User: The target is a bacterial winged helix-turn-helix transcriptional regulator: MSEKSIIGDKRLFYKFNISQRVLLKHVNREMTKKLGVPAIHTAALFYLLEHDGCLSKDLSQVLFQNKSATTTLVERMIKNGLISKTSSATDGRASHIFLTDKGHDIGERARPLVNDFNDELLEHFTTAELEVIHRFLDTIIEKYS

The starting design is a 72-residue minibinder: PTKEEFYDLKSRAKALATDIYQEGNENEEKDDELDKLYDQTYQAAFELGFSLIAVAAELNKPFRPFQYLLSQ

The predicted pose of the binder on its target:
């Protein structure tokens, strides 16, 4: 959205939702630019760095995707050389997902980028200001969870 | 706006957000269109008296993988 079309600017609810969209748009563009893969691929790679050989359904759960979205994601990542998939020897419906060397390399190169994005959010605020921001967000989480 | 217009906006917004964030098909034109669709959807929900919290819960579902990524 253009900056001029923000309705309800003094309503924190709108500002919260707009800021989330703007941040995620920036992250997705920067991951594509710097790593050559969209941020959804990077998210999967991060999980696999710690859970290499996981089931396809495990990936669906951690990424909050339905099965068809995960199937498409896995197919694209295989085509891009980031992962491989094997069928379970005892259950043909289960597939295990593994990092390739390329996938591992991109996942590890993504770590400093994620750190940079998080650090950039903080760099203009004092500790006291950040504590107020955290309290605001925690209050929402506690009240509406 | 009518209820039908709201549901059309919401459906289109969710589909485009899924295309961008869950399928990785981002480009600048899609990002701009998505921003417009989200703003129009929230505005329509507000004018119709719909729960903005409920609307946000649906519109934010495609972003869930990024919440995982950025918490690492």
């Amino acid at each position: 959205m253009s900056e001029k079309s923000i309705i309800g600017d003094k309503r924190l609810f709108y500002k919260f939702n707009i800021s989330q969209r703007v941040l995620l748009k920036h992250v997705n563009r920067e991951m594509t630019k710097k790593l050559g893969v969209p941020a959804i691929h990077t998210a999967a790679l991060f999980y696999l760095l710690e859970h290499d050989g996981c089931l396809s359904k495990d990936l669906s759960q951690v990424l909050f995707q339905n099965k068809s979205a995960t199937t498409t994601l896995v197919e694209r990542m295989i085509k891009n050389g980031l992962i491989s998939k094997t069928s379970s020897a005892t259950d043909g419906r289960a597939s295990h997902i593994f990092l390739t060397d390329k996938g591992h390399d991109i996942g590890e190169r993504a770590r400093p980028l994620v750190n940079d994005f998080n650090d950039e959010l903080l760099e203009h605020f004092t500790t006291a200001e950040l504590e107020v921001i955290h309290r605001f967000l925690d209050t929402i989480i506690e009240k509406y969870s | 706006p009518t209820k039908e217009e709201f549901y059309d906006l919401k459906s289109r917004a969710k589909a485009l957000a899924t295309d961008i964030y869950q399928e990785g098909n981002e480009n600048e034109e899609k990002d701009d269109e998505l921003d417009k669709l989200y703003d129009q959807t929230y505005q329509a929900a507000f004018e119709l008296g719909f729960s903005l919290i409920a609307v946000a819960a649906e519109l934010n579902k495609p972003f869930r993988p990024f919440q995982y990524l950025l918490s690492q």

Where do they meet?

Advisor: The site is mostly helical. The binder's third helix lies along a hydrophobic target surface that includes L24, V27, A39, I40 and F46. Its second helix faces the target's basic R21, K25 and R29 and extends to F13 and N17, while its first helix reaches target K25, Q65 and R76. All structures and binding effects here come from a computer model's assessment of the interface, not from measurement.

User: What happens with D31Y and L70F? In helix 2, binder D31 touches target K25 and forms a salt bridge with R29. In helix 3, L70 contacts target V27 and F117, and its backbone hydrogen-bonds to N118.

Advisor: The modelled interface improves, and this mutant becomes the baseline, the design that further replacements build on and are compared with. Y31 lies against target K25 and R29 and hydrogen-bonds to N28, while F70 meets target L24 and V27. Binder E28 now pairs with target R29. The rings may cover more surface, though their contributions cannot be separated.

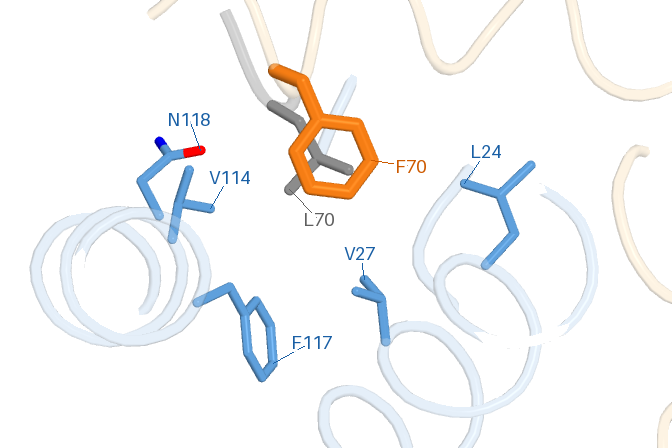
L70F near target L24, V27 and F117, with the old side chain gray, the new one orange and target residues blue. The close-ups each come from a single predicted structure, whose polar contacts are dashed; the text follows the consensus of the predictions, so the two can differ.

User: What about Q22Y with F46E? Binder Q22, in helix 1, only grazes target I40 and Q65, and binder F46, in helix 2, touches target I6.

Advisor: The predicted effect is strongly positive, so both join the baseline. Y22 rests against target I40 and L73 and hydrogen-bonds to Q65 and, through its backbone, H41. E46 forms a salt bridge with target K10. Filling a loosely occupied spot and adding a complementary charge could both contribute.

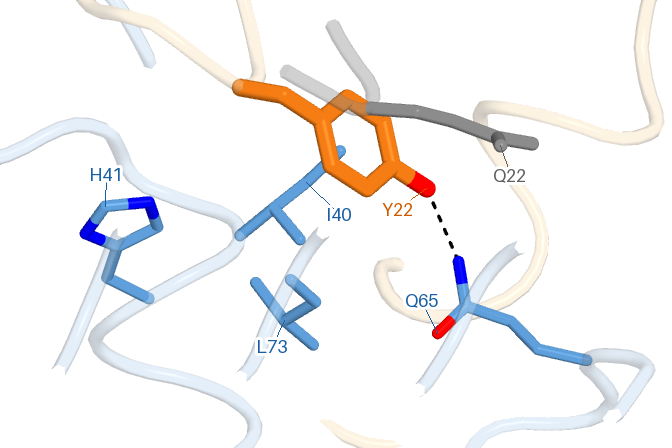
Q22Y beside target I40, H41, Q65 and L73.

User: How do Y38W and F66V fare? Y38, in helix 2, leans on target R21, and F66, in helix 3, contacts target L24, A39 and I40.

Advisor: The pair is predicted to be harmful and is dropped. Both new residues keep those partners, but binder F70 loses target L24. Valine may fill the hydrophobic space less fully, although the bulkier tryptophan could also be responsible.

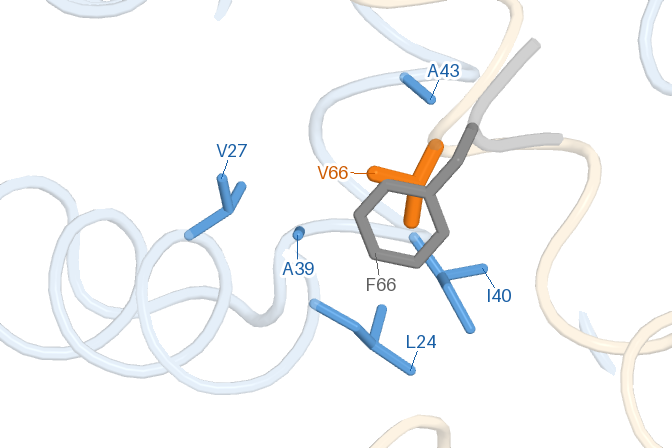
F66V among target L24, A39 and I40.

User: And L52Y, in helix 3, where the leucine touches target F13?

Advisor: It is predicted to be harmless but brings no clear gain, so L52 stays. Y52 meets target Y14 and hydrogen-bonds to N17, while binder positions 42, 52 and 56 lose contact with target F13. The gains and losses plausibly cancel.

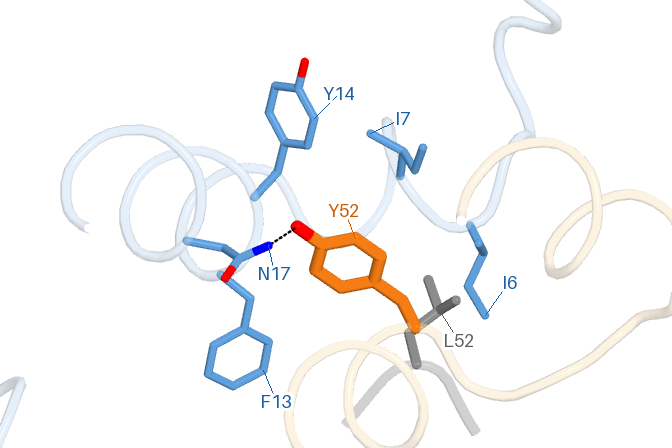
L52Y with target F13, Y14 and N17.

User: Binder D35, in helix 2, forms salt bridges with target R21 and K25, and P65, in helix 3, nestles against target I40, L63 and Q65. What do D35Q and P65H do?

Advisor: The modelled interface deteriorates sharply, and the baseline stands. Q35 merely brushes target R21, and H65 keeps only target I40. Losing the charge pairing, fitting a larger residue into proline's compact spot, or both may explain it.

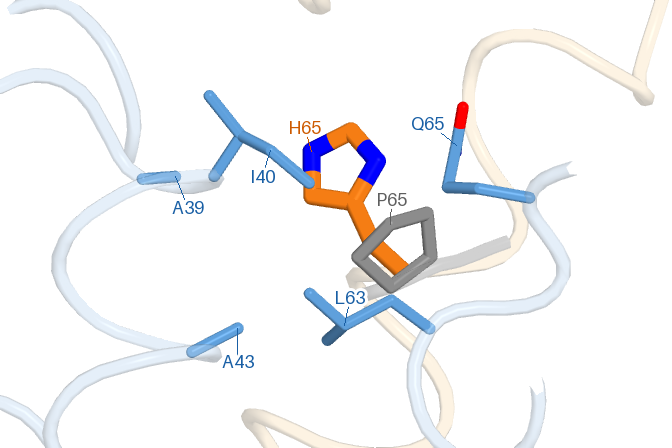
P65H near target I40, L63 and Q65.

User: Suppose the replacements are L52M and P65A, changing the leucine on target F13 and that same proline?

Advisor: This mutant is expected to be a weaker binder and is not kept. M52 hardly reaches target F13 or Y14. A65 retains target I40 and L63 and adds a backbone hydrogen bond to L63, but loses Q65. Looser contact with F13 or the loss of proline's rigidity may outweigh that bond.

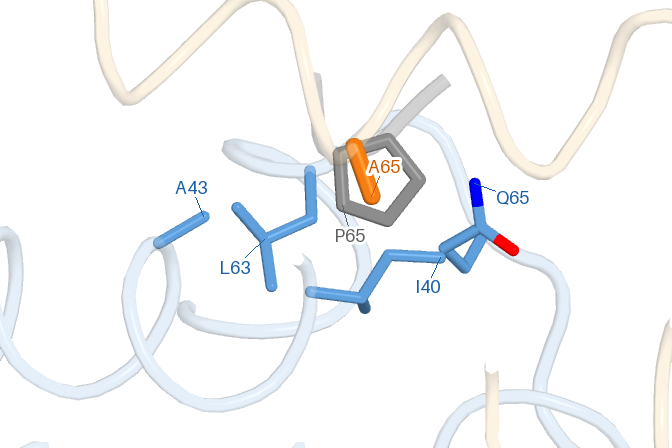
P65A beside target I40, L63 and Q65.

User: What of Y31S with D39E? Y31 engages target K25, N28 and R29, and D39, also in helix 2, forms a salt bridge with target R21.

Advisor: They are expected to reduce affinity greatly, so neither is adopted. S31 only skims target K25, and E39 has no stable partner. Serine seems too short to replace the ring, and glutamate's extra length may misplace an otherwise suitable charge.

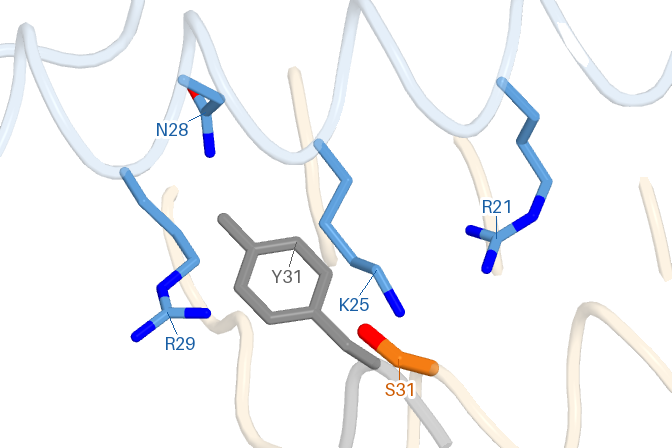
Y31S facing target K25, N28 and R29.

User: In helix 3, Y68 sits against target F46, Y47, V62 and L63. What does Y68S do?

Advisor: The predicted effect is negative, and Y68 remains. S68 hydrogen-bonds to the backbone of target V62 but gives up the ring's packing. A small polar group apparently cannot make up for leaving this hydrophobic patch uncovered.

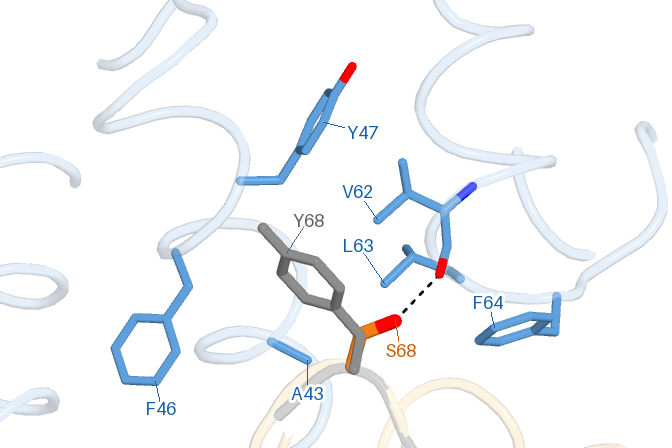
Y68S with target F46, Y47, V62 and L63.

User: How about P65M and F66L? P65 contacts target I40, L63 and Q65, and F66 contacts target L24, A39 and I40.

Advisor: Together they are predicted to be harmful, leaving the baseline unchanged. M65 touches only target I40, while L66 trades target I40 for V27. Binder Y22 also loses its hydrogen bonds and its contact with target L73, suggesting that this stretch of helix 3 helps seat helix 1.

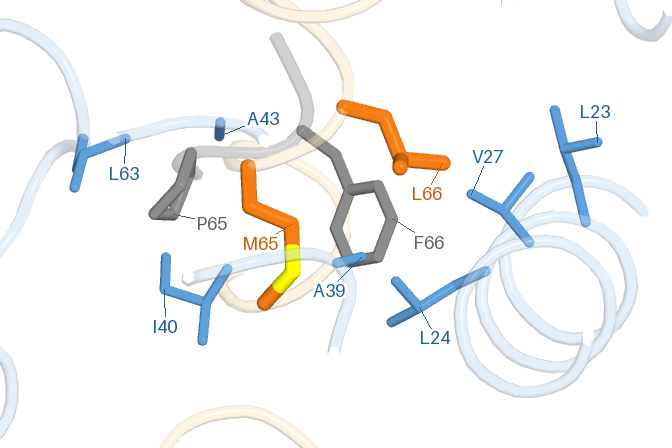
P65M and F66L among target L24, V27, A39, I40 and L63.

User: What follows from A56I and Q72E? A56, in helix 3, touches target F13, and the binder's terminal Q72 touches target F46.

Advisor: The modelled interface deteriorates, and both are discarded. I56 reaches target F13 and N17, but binder Y42 and L52 lose F13, and E72 makes no lasting contact. Isoleucine might crowd its neighbours, or the added charge might sit poorly beside target F46.

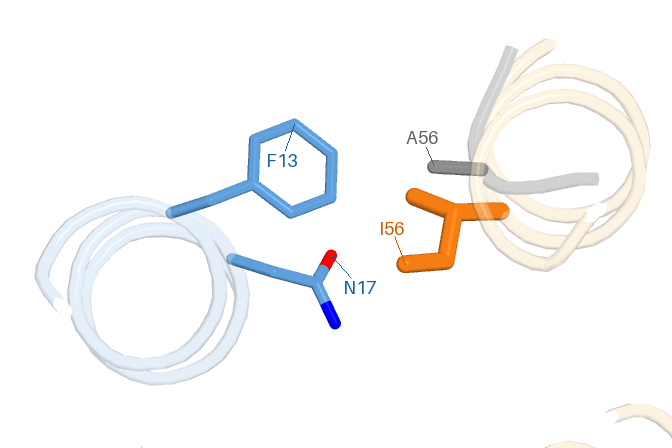
A56I next to target F13 and N17.

User: And L69F? This helix 3 leucine contacts target A39, A43, F46 and V114.

Advisor: It is expected to enhance affinity and enters the baseline. F69 keeps those partners and also reaches target V27 and M31, while binder F70 gains target L23. The hydrophobic pocket probably has spare room that the larger ring fills.

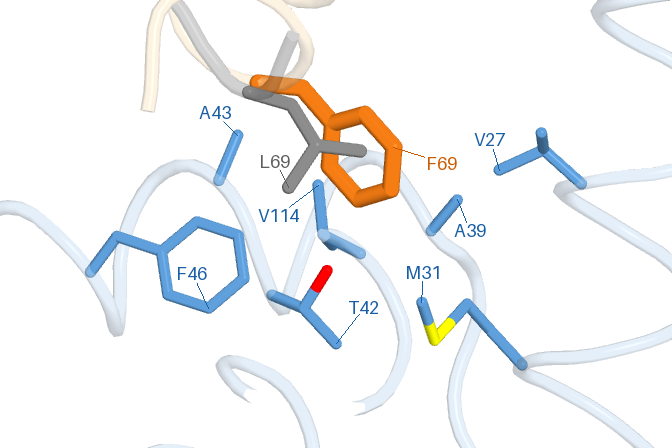
L69F surrounded by target V27, M31, A39, A43, F46 and V114.

User: What about Y31N and Y68W? Y31 spans target K25, N28 and R29, and Y68 covers target F46, Y47, V62 and L63.

Advisor: The predicted effect is strongly negative, so both tyrosines stay. N31 keeps only target K25. W68 loses target F46 but retains the others and hydrogen-bonds to the backbone of A43. As with serine, shrinking position 31 may be costly, though neither mutant isolates it.

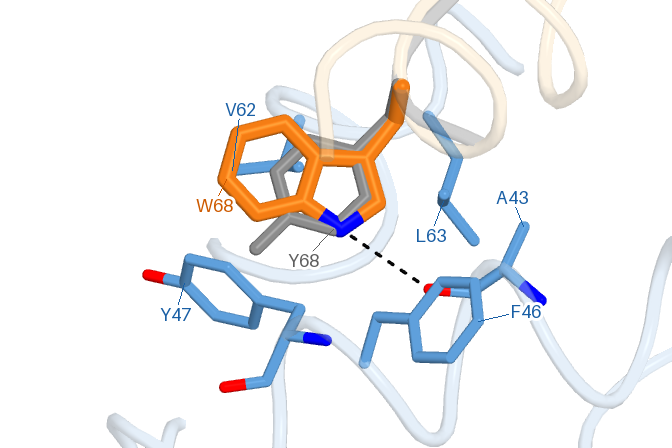
Y68W near target A43, F46, Y47, V62 and L63.

User: Y22 touches target I40 and L73 and hydrogen-bonds to H41 and Q65, while P65 meets target I40, L63 and Q65. How does Y22V with P65M compare?

Advisor: It is expected to be a much weaker binder and is set aside. V22 touches only target Q65, whereas M65 contacts target A39, I40 and L63. Valine probably lacks the reach of tyrosine, but removing the proline may contribute too.

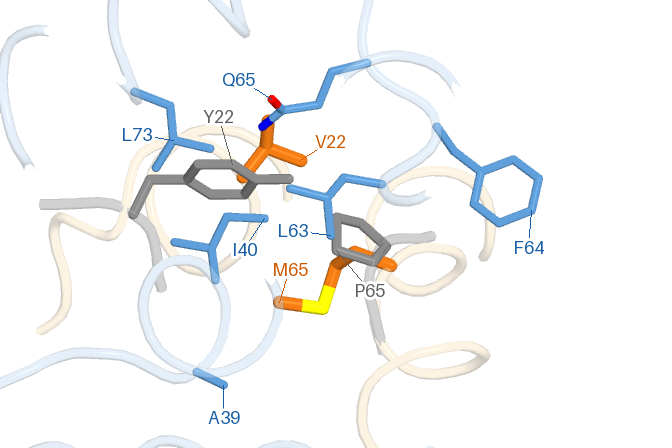
Y22V and P65M with target A39, I40, L63, Q65 and L73.

User: What do D39E and E46I give? D39 pairs with target R21, and in the current baseline E46 hydrogen-bonds to target Y14.

Advisor: These are expected to reduce affinity and are not carried forward. Neither new residue holds a steady target contact. Glutamate again misses R21, suggesting that length matters alongside charge, and isoleucine's side chain cannot hydrogen-bond.

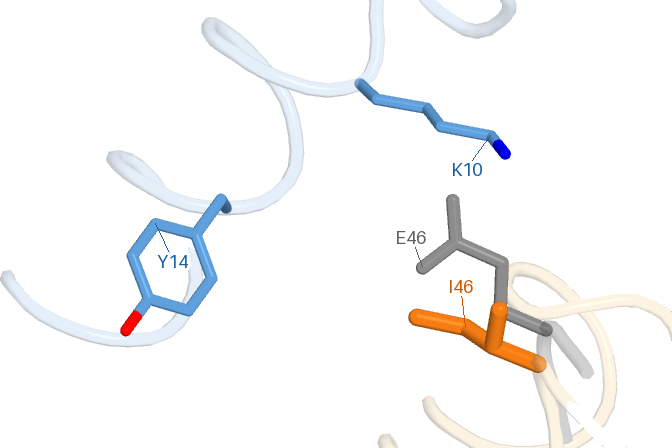
E46I beside target K10 and Y14.

User: And Y22R with Y38F? Y22 engages target I40, H41, Q65 and L73, and Y38 lies along target R21.

Advisor: The combination is predicted to be very harmful, and the baseline holds. R22 touches target Q65 and hydrogen-bonds to the backbone of F64, but leaves I40 and L73. F38 still meets target R21, so lost hydrophobic contact at position 22 is the likelier, though unproven, cause.

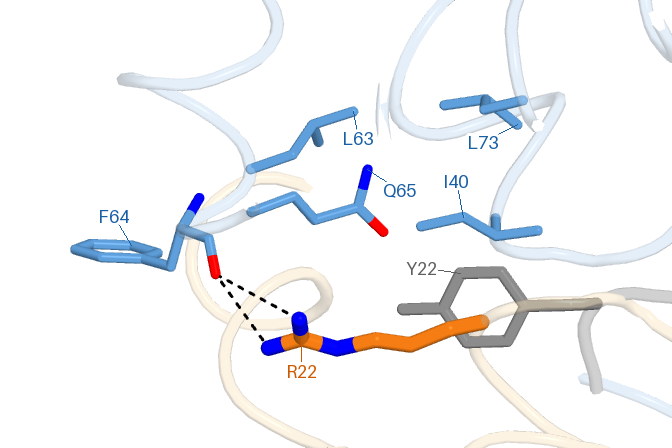
Y22R near target I40, F64, Q65 and L73.

User: What does F66L do alone, given the ring's contacts with target L24, A39 and I40?

Advisor: Its predicted effect is negative, so F66 is retained. Leucine touches the same residues, while binder F70 loses target L23 and binder F69 gains target T42. These contacts do not clearly explain the result; the ring may simply fill the space better.

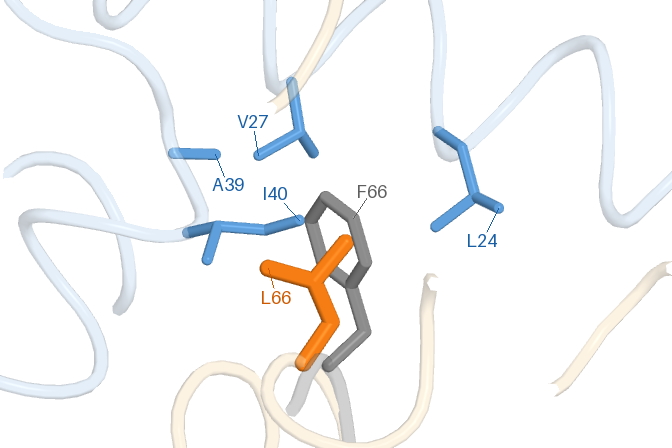
F66L among target L24, V27, A39 and I40.

User: In helix 2, D32 scarcely meets target K25, while Y42 contacts target F13 and hydrogen-bonds to N17. What about D32N and Y42H?

Advisor: The modelled interface deteriorates markedly, and neither is kept. N32 remains at the fringe of target K25, and H42 has no persistent partner. The smaller, more polar ring probably fails to span target F13 and N17, although the charge lost at binder position 32 could also matter.

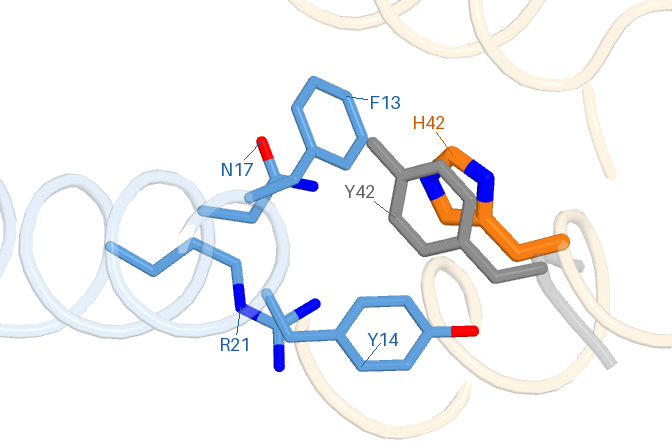
Y42H facing target F13, Y14 and N17.

User: How do Y21L and Q67H turn out? Y21, in helix 1, touches target L24 and N28 and hydrogen-bonds to the backbone of K25. Q67, in helix 3, touches target F64.

Advisor: The mutant is expected to be a far weaker binder and is rejected. L21 contacts target N28 and I40, losing L24 and the hydrogen bond, while H67 stays on target F64. That points toward the missing tyrosine without clearing the histidine.

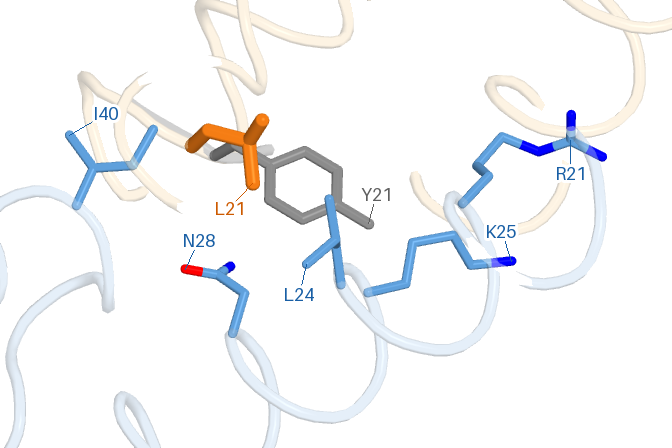
Y21L with target L24, K25, N28 and I40.

User: Which design comes out best overall?

Advisor: The baseline carrying Q22Y, D31Y, F46E, L69F and L70F, which is expected to be a much stronger binder than the start and has a confidently predicted interface. Its sequence is: PTKEEFYDLKSRAKALATDIYYEGNENEEKYDELDKLYDQTYQAAEELGFSLIAVAAELNKPFRPFQYFFSQ

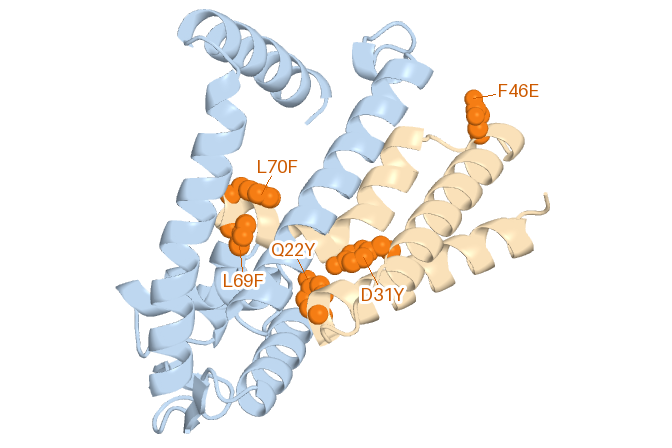
The final complex, with the target pale blue, the binder pale orange and side chains that differ from the start as orange spheres.

User: What does this target want from a binder?

Advisor: The predictions favor aromatic side chains on its hydrophobic surface. Single replacements support binder F66 against target L24, A39 and I40, binder Y68 against target Y47 and V62, and binder F69 reaching target V27 and M31. Paired replacements suggest, less directly, keeping binder F70, the compact P65, and tyrosines at 21, 22, 31 and 42, which combine packing with hydrogen bonds. They also favor acidic residues of suitable length, with binder D35 and D39 at target R21 and binder E46 near target K10 and Y14.

The predictions argue against shrinking those aromatics, lengthening D39, or trading broad hydrophobic contact for a hydrogen bond. Extra bulk looks most useful where it reaches new surface while preserving existing contacts.